Designing a minibinder against a Streptomyces acyl carrier protein

The target is acyl carrier protein from Streptomyces varsoviensis: MSTSAVENQADGRSTEDLRAWLTQCVALHVQLTPEQIKPDVPLTDYGLDSIYALTVASEIEDHLGIDLDPTVMWNHPTIDDLVGFLTEPEQTA

The starting design is: SMYARYQIKKLFPAFKELRRTGDVVRFSRRLLEIIEELRGQKAIRRDLREAKGILEKGGDNISRADALRALDILVEAARRLP

Co-folded model of the target and the binder:
Amino acid sequence: MSTSAVENQADGRSTEDLRAWLTQCVALHVQLTPEQIKPDVPLTDYGLDSIYALTVASEIEDHLGIDLDPTVMWNHPTIDDLVGFLTEPEQTA
Amino acid sequence: SMYARYQIKKLFPAFKELRRTGDVVRFSRRLLEIIEELRGQKAIRRDLREAKGILEKGGDNISRADALRALDILVEAARRLP
């Protein structure tokens, strides 16, 4: 059991793949390019309203195959926060 | 509270159903049910009355835009609940 290509590399690639996907998802809904979305800026600063936040939450559910508490979009207001939350399922609730 | 959080969690499935079916009247009725269950939440009382007013004014003729405006009010109010 190691940090070999299977789990740790997949976890690292999965995190960056998720970040890229999520950034593009948000960018689409606020009508910006992914390059305009800074990972440490609250998404509401880009105009992500409550309806689009729920839409993004639904798309995250579909992408990851999970059930998501919709308040996650407000408790984790940046791309960094969301990716951190979504990639560490062992975190206590 | 856990009960309030449970009622707010119903907003998300209701929104997803609206997107899938387009049934604005059914969506409106679900929002009214959630509003009623939240009536004891003093911190959002004004928001509940505003959202309820929009939904009741539209009734069976409620527009999608008005129903979504009511949803927006409720979601923004939910962000203030503990």

Every structure and binding outcome here comes from prediction, and none has been measured.

1. Would you say R19E pushes the binder's predicted affinity up or down? Down. Arg19, on the binder's first helix, only grazes target Thr55, and glutamate does the same. That contact explains little, but the target is acidic, and trading a positive charge for a negative one plausibly suits it poorly. The starting sequence remains the working design.

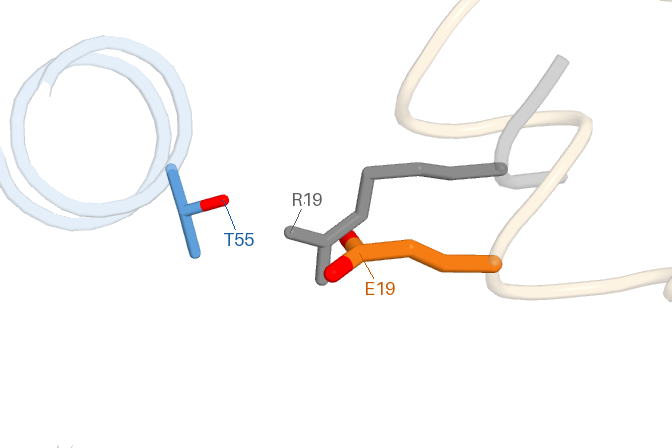
R19E beside target Thr55, with the old side chain in gray, the new one in orange and target residues in blue. Only one of the repeated predictions is pictured each time, with dashes for its possible hydrogen bonds; the text counts only contacts that most of the models share.

2. If the working design acquires F12Y and R19D, which way would predicted binding move? Downward, most likely. Phe12, on the first helix, lies against target Leu54, Ala57, Ser58, Glu61 and Pro70. The variant has no reliable pose, so its contacts are unknown. The added hydroxyl may fit badly, or the acid at 19 may be responsible.

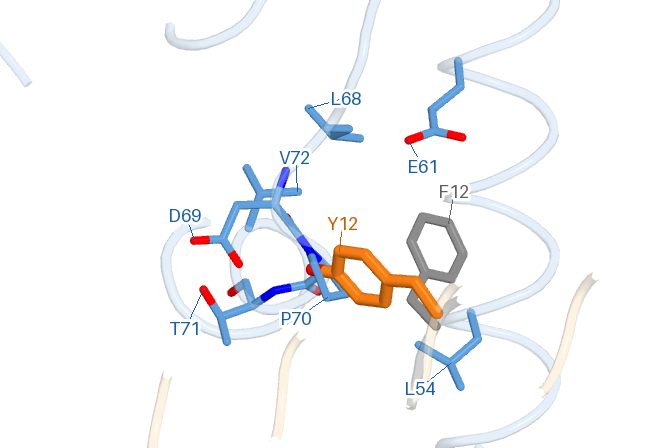
F12Y, overlaid on the earlier pose, with target Leu54, Glu61 and Pro70 among the residues drawn.

3. After Y3L, how well is this binder expected to bind? Probably better than before. Neither tyrosine nor leucine at this early first-helix position keeps a steady hold on the target. However, binder Arg5 and Ile8 now rest against target Thr71, which suggests an indirect effect on how the helix sits. Y3L enters the working design.

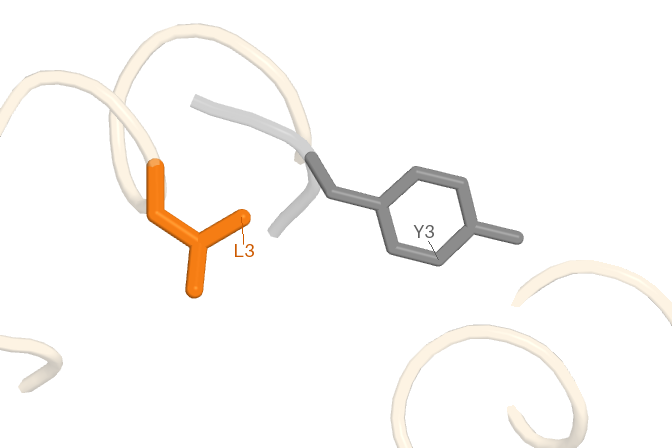
Y3L, with the old binder overlaid on the new pose and no target residue close enough to draw.

4. Is the design with Y6R and D72H predicted to be a stronger binder than the working design, or a weaker one? A stronger one. Binder Asp72, on the fourth helix, sits near target Asp49, two negative charges together. Histidine removes that pairing and keeps the contact with target Ile51. Position 6 makes no steady contact either way. Relief of repulsion is a reasonable explanation, though neither edit is tested alone. Both are carried forward.

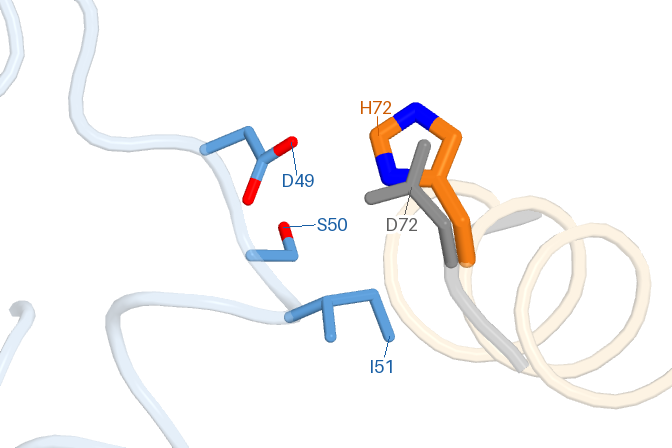
D72H beside target Asp49, Ser50 and Ile51.

5. How would you describe the modelled binding of the F12R design, compared with the working design? It is far weaker. The ring that spans target Leu54 to Pro70 gives way to a flexible, charged chain, and no dependable pose emerges. Even on an acidic target, this spot appears to need a nonpolar side chain more than a positive charge.

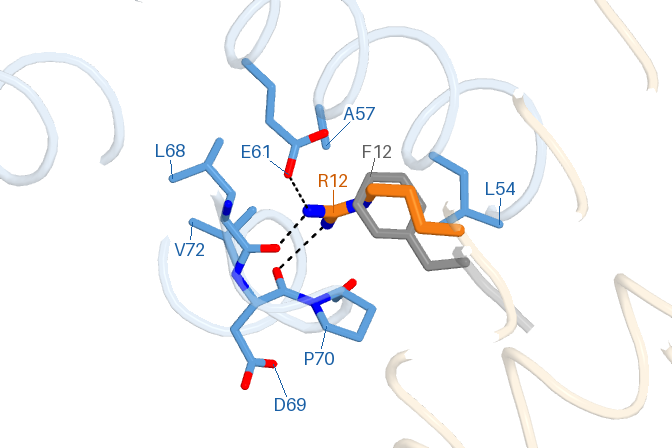
F12R with target residues including Leu54, Ala57, Glu61 and Pro70.

6. In your view, do H72K and E76G raise or lower predicted affinity? Neither, it seems. On the binder's fourth helix, Lys72 keeps the contact with target Ile51 and adds a salt bridge to Asp49. Gly76, meanwhile, gives up the hydrogen bond from glutamate to target Ser50. Gain and loss may cancel, or both may be small. Neither edit is kept.

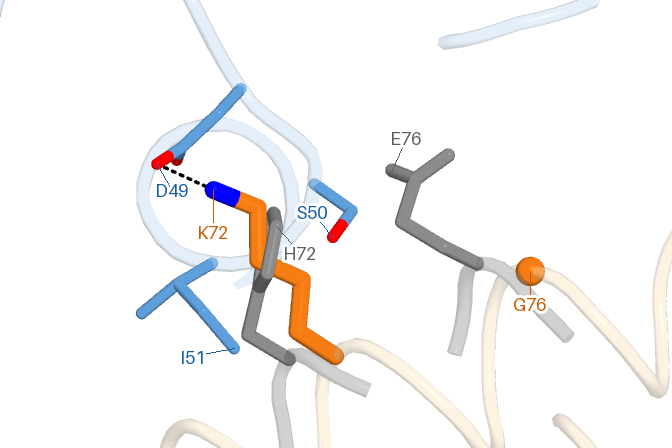
H72K and E76G beside target Asp49, Ser50 and Ile51.

7. Suppose the working design takes on R5K and L68K: where does predicted binding go? Most likely down. Binder Arg5 forms a salt bridge with target Asp69 and leans on Thr71, whereas lysine holds neither. Binder position 68, on the fourth helix, merely brushes target Ile51 before and after. Arginine's reach and broad charged tip may matter at 5, though the other edit could contribute.

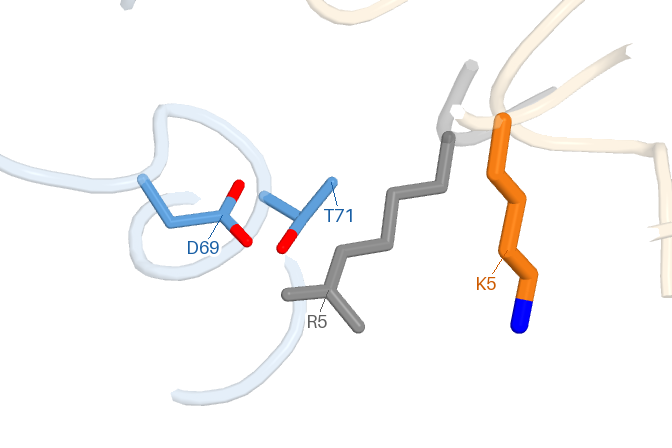
R5K near target Asp69 and Thr71.

8. With F15M and H72I in place, how well should the binder bind? Probably far less well. Phe15, on the first helix, covers target Ile51, Leu54 and Thr55, while methionine reaches only Leu54. Binder Ile72 touches target Ser50 as well as Ile51. Other contacts rearrange, with binder Arg5 and Ile8 both leaving target Thr71. Losing the broad ring is a plausible cause, but it is not isolated.

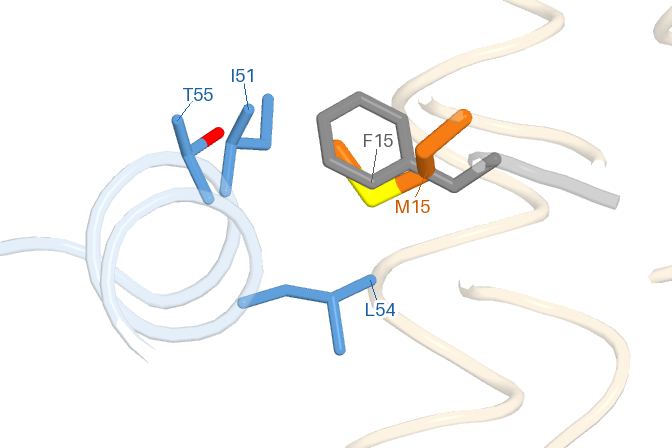
F15M against target Ile51, Leu54 and Thr55.

9. Which better describes the R19S design in the prediction, a stronger binder or a weaker one? A much weaker one. In the current working design, binder Arg19 makes a hydrogen bond to target Ser58 and a salt bridge to Glu59. Serine makes neither, and binder Arg5 and Ile8 also lose target Thr71. Together with the acidic replacements, this suggests that position 19 benefits from a long, positive side chain.

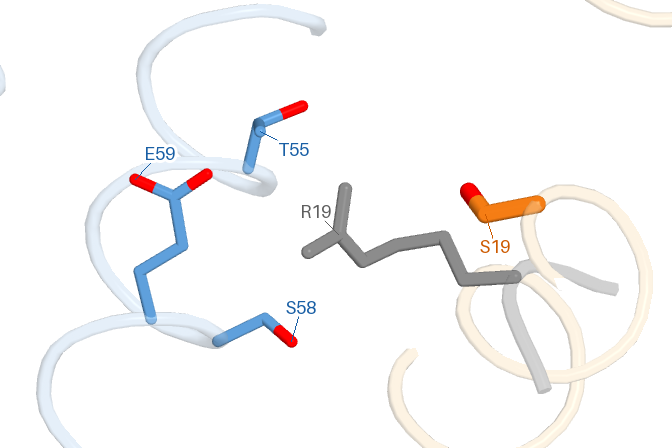
R19S near target Thr55, Ser58 and Glu59.

10. Compared with the working design, how is a design with L71R and R79H expected to bind? Far more weakly. On the binder's fourth helix, Leu71 meets target Ile51 and Arg79 lies against target Trp74. The variant yields no trustworthy pose. A charge beside Ile51 could be costly, as could a shorter side chain at 79, and the two cannot be separated.

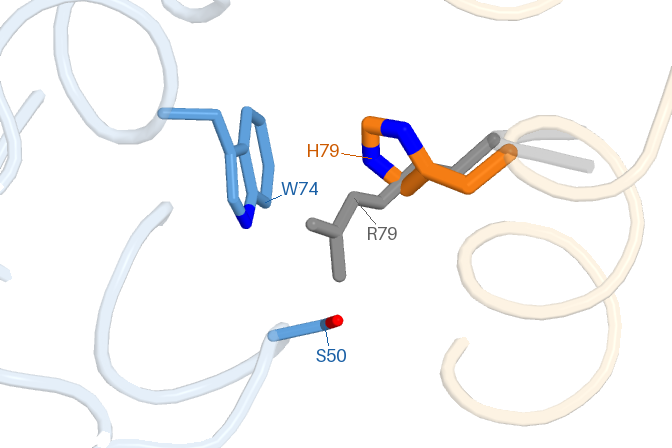
R79H, overlaid on the earlier pose, near target Ser50 and Trp74.

11. What is your guess for L71F and R79F: does predicted affinity go up or down? Down. Binder Phe71 retains target Ile51 and adds Leu54, while Phe79 still meets target Trp74. The contacts do not explain the decline, and they show that touching more of the target need not improve a design.

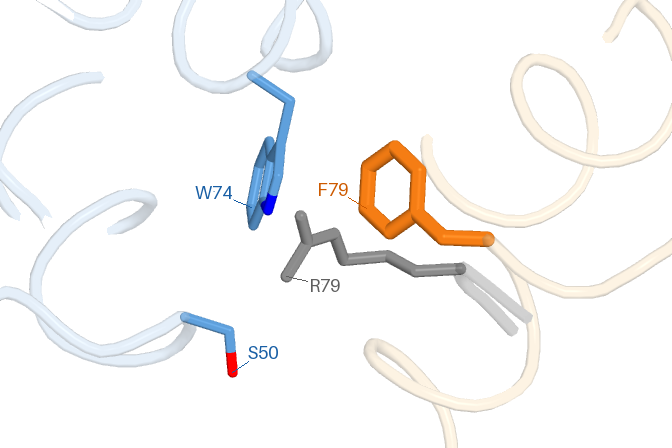
R79F near target Ser50 and Trp74.

12. Were the working design to acquire F12Q and E76Q, which way would modelled binding move? Sharply downward, most likely. Binder Gln76 preserves the hydrogen bond to target Ser50. Gln12 keeps target Glu61 and Pro70 but loses Leu54, Ala57 and Ser58, and binder Arg5 and Ile8 slip off target Thr71. The lost contacts point toward position 12, although this pair alone cannot establish that.

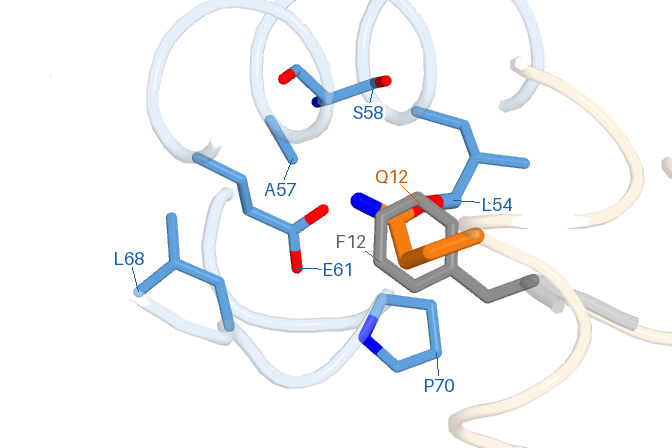
F12Q with target residues including Leu54, Ala57, Ser58, Glu61 and Pro70.

13. After I8A and K16L, how good is the predicted binding? Probably much poorer than before. On the binder's first helix, Ile8 nestles against target Pro70, Thr71 and Trp74, while Lys16 lies along Ser58 and forms a salt bridge with Glu61. The edits remove nonpolar bulk from one site and charge from the other. No reliable pose results, and either loss could be responsible.

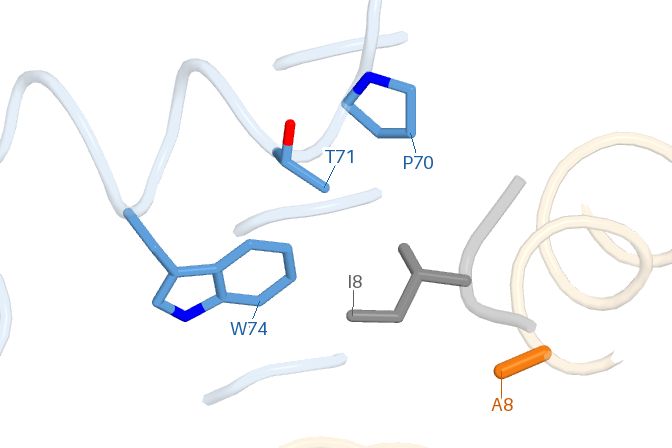
I8A, overlaid on the earlier pose, beside target Pro70, Thr71 and Trp74.

14. Do R5E and K9R make for a stronger or a weaker predicted binder? A weaker one. Binder Glu5 still touches target Thr71 but loses the salt bridge to Asp69. One helical turn along, Arg9 picks up a bridge to that same aspartate, which Lys9 only skimmed. The replacement bridge apparently cannot compensate, perhaps because Glu5 brings a negative charge close to Asp69.

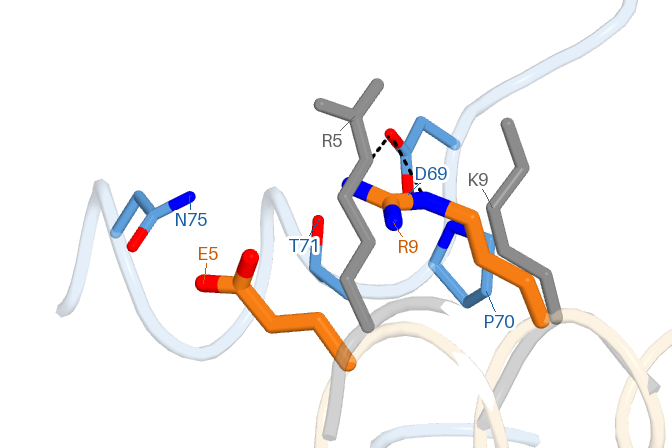
K9R and R5E near target Asp69, Pro70, Thr71 and Asn75.

15. How does a design with F12Q alone compare with the working design in predicted binding? It binds far more weakly. Binder Gln12 touches target Leu54 and Pro70 and makes a hydrogen bond to Glu61, but loses Ala57 and Ser58. Binder Arg5 also loses its bridge to target Asp69. This edit is therefore enough to produce a large drop without E76Q, and a hydrogen bond seems a poor substitute for the ring.

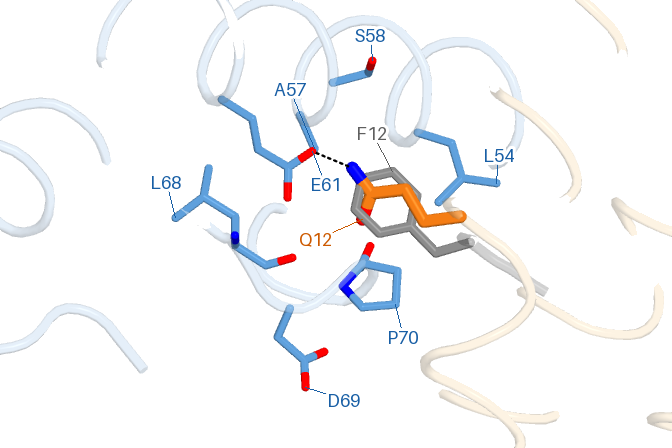
F12Q with target Leu54, Ala57, Ser58, Glu61 and Pro70 among the residues drawn.

16. Would you expect F12A and R79Y to push computed affinity up or down? Down, and by a lot. Binder Ala12 retains only target Leu54 from the phenylalanine's broad footprint, while Tyr79 stays against target Trp74. The pose shifts, and new salt bridges from binder Lys9 to target Asp67 and binder Lys16 to target Asp62 bring no rescue. This fits a need for the ring at 12, though R79Y may share the cost.

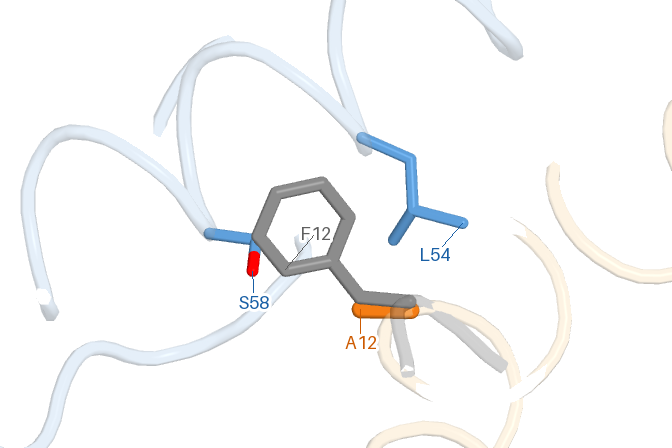
F12A, with the old binder overlaid on the new pose, near target Leu54 and Ser58.

17. If D60G is added to the working design, in which direction does predicted binding move? Probably nowhere; it stays flat. Position 60 lies in a binder loop and has no steady target contact as either aspartate or glycine. Removing a negative charge here seems to matter little, and the edit is not kept.

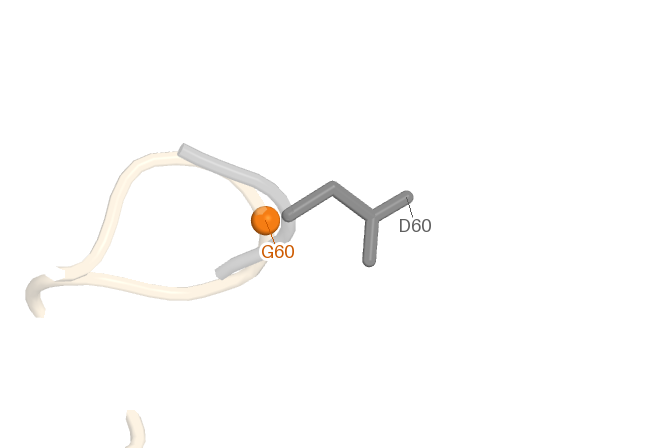
D60G, with no target residue close enough to draw.

18. After R5M, how well is the binder predicted to bind? Probably far less well. Binder Met5 touches target Thr71 and Trp74 but cannot form a salt bridge with Asp69. The pose shifts, and binder Phe15 and Leu71 both lose target Ile51. Every replacement tried at 5 loses that bridge, suggesting that it helps hold the helix in register.

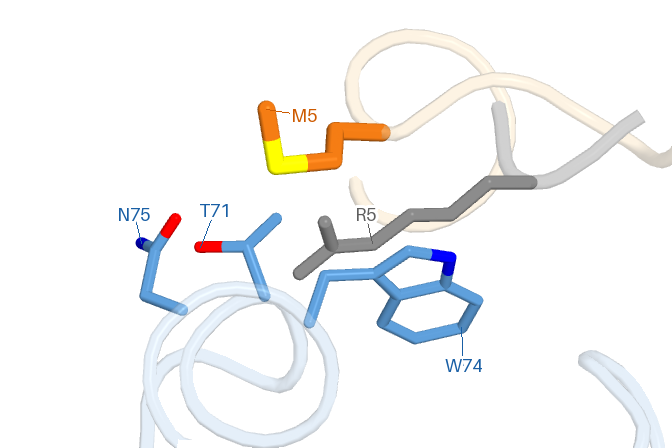
R5M, with the old binder overlaid on the new pose, near target Thr71, Trp74 and Asn75.

19. Which better describes the design with P13V and A43I, a stronger predicted binder or a weaker one? A stronger one. Neither binder position, 13 in the first helix or 43 in a loop, steadily touches the target before or after. Binder Ile8 even loses target Trp74, so contacts do not explain the gain. Removing proline may steady the helix, since proline lacks a backbone hydrogen bond donor, but neither edit is tested alone. Both are kept.

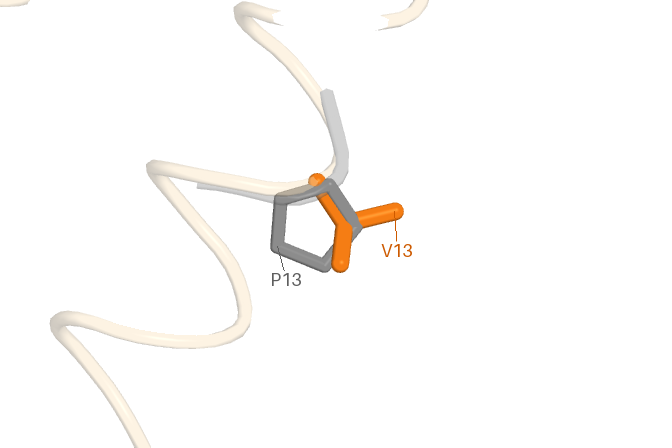
P13V, with no target residue close enough to draw.

The best design overall carries Y3L, Y6R, P13V, A43I and D72H, and is predicted to bind far better than the start, with a confidently modelled interface. Its sequence is: SMLARRQIKKLFVAFKELRRTGDVVRFSRRLLEIIEELRGQKIIRRDLREAKGILEKGGDNISRADALRALHILVEAARRLP

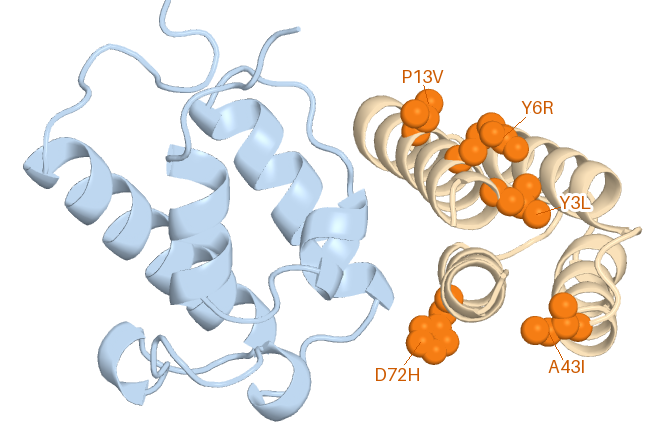
The final complex, with the target in pale blue, the binder in pale orange and side chains that differ from the start as orange spheres.

The predictions favor a nonpolar core on the binder's first helix: Phe12 against target Leu54, Ala57, Ser58, Glu61 and Pro70, Phe15 over Ile51, Leu54 and Thr55, and Ile8 beside Pro70 and Thr71. Around it, they favor long, positive side chains, pairing binder Arg5, Lys16 and Arg19 with target Asp69, Glu61 and Glu59, respectively. The evidence is clearest for positions 5, 12 and 19, each of which is edited alone.

On the fourth helix, the favored arrangement puts binder Leu71 and His72 against target Ile51, Val75 against Ser50 and Trp74, and Arg79 against Trp74. Binder Glu76 adds a hydrogen bond to target Ser50 that may be dispensable.

The predictions argue against acids at binder positions 5, 19 and probably 72, against small or polar replacements for Phe12, and against putting phenylalanine at both 71 and 79. They also reward attention beyond the interface, since four of the five retained edits make no steady contact with the target.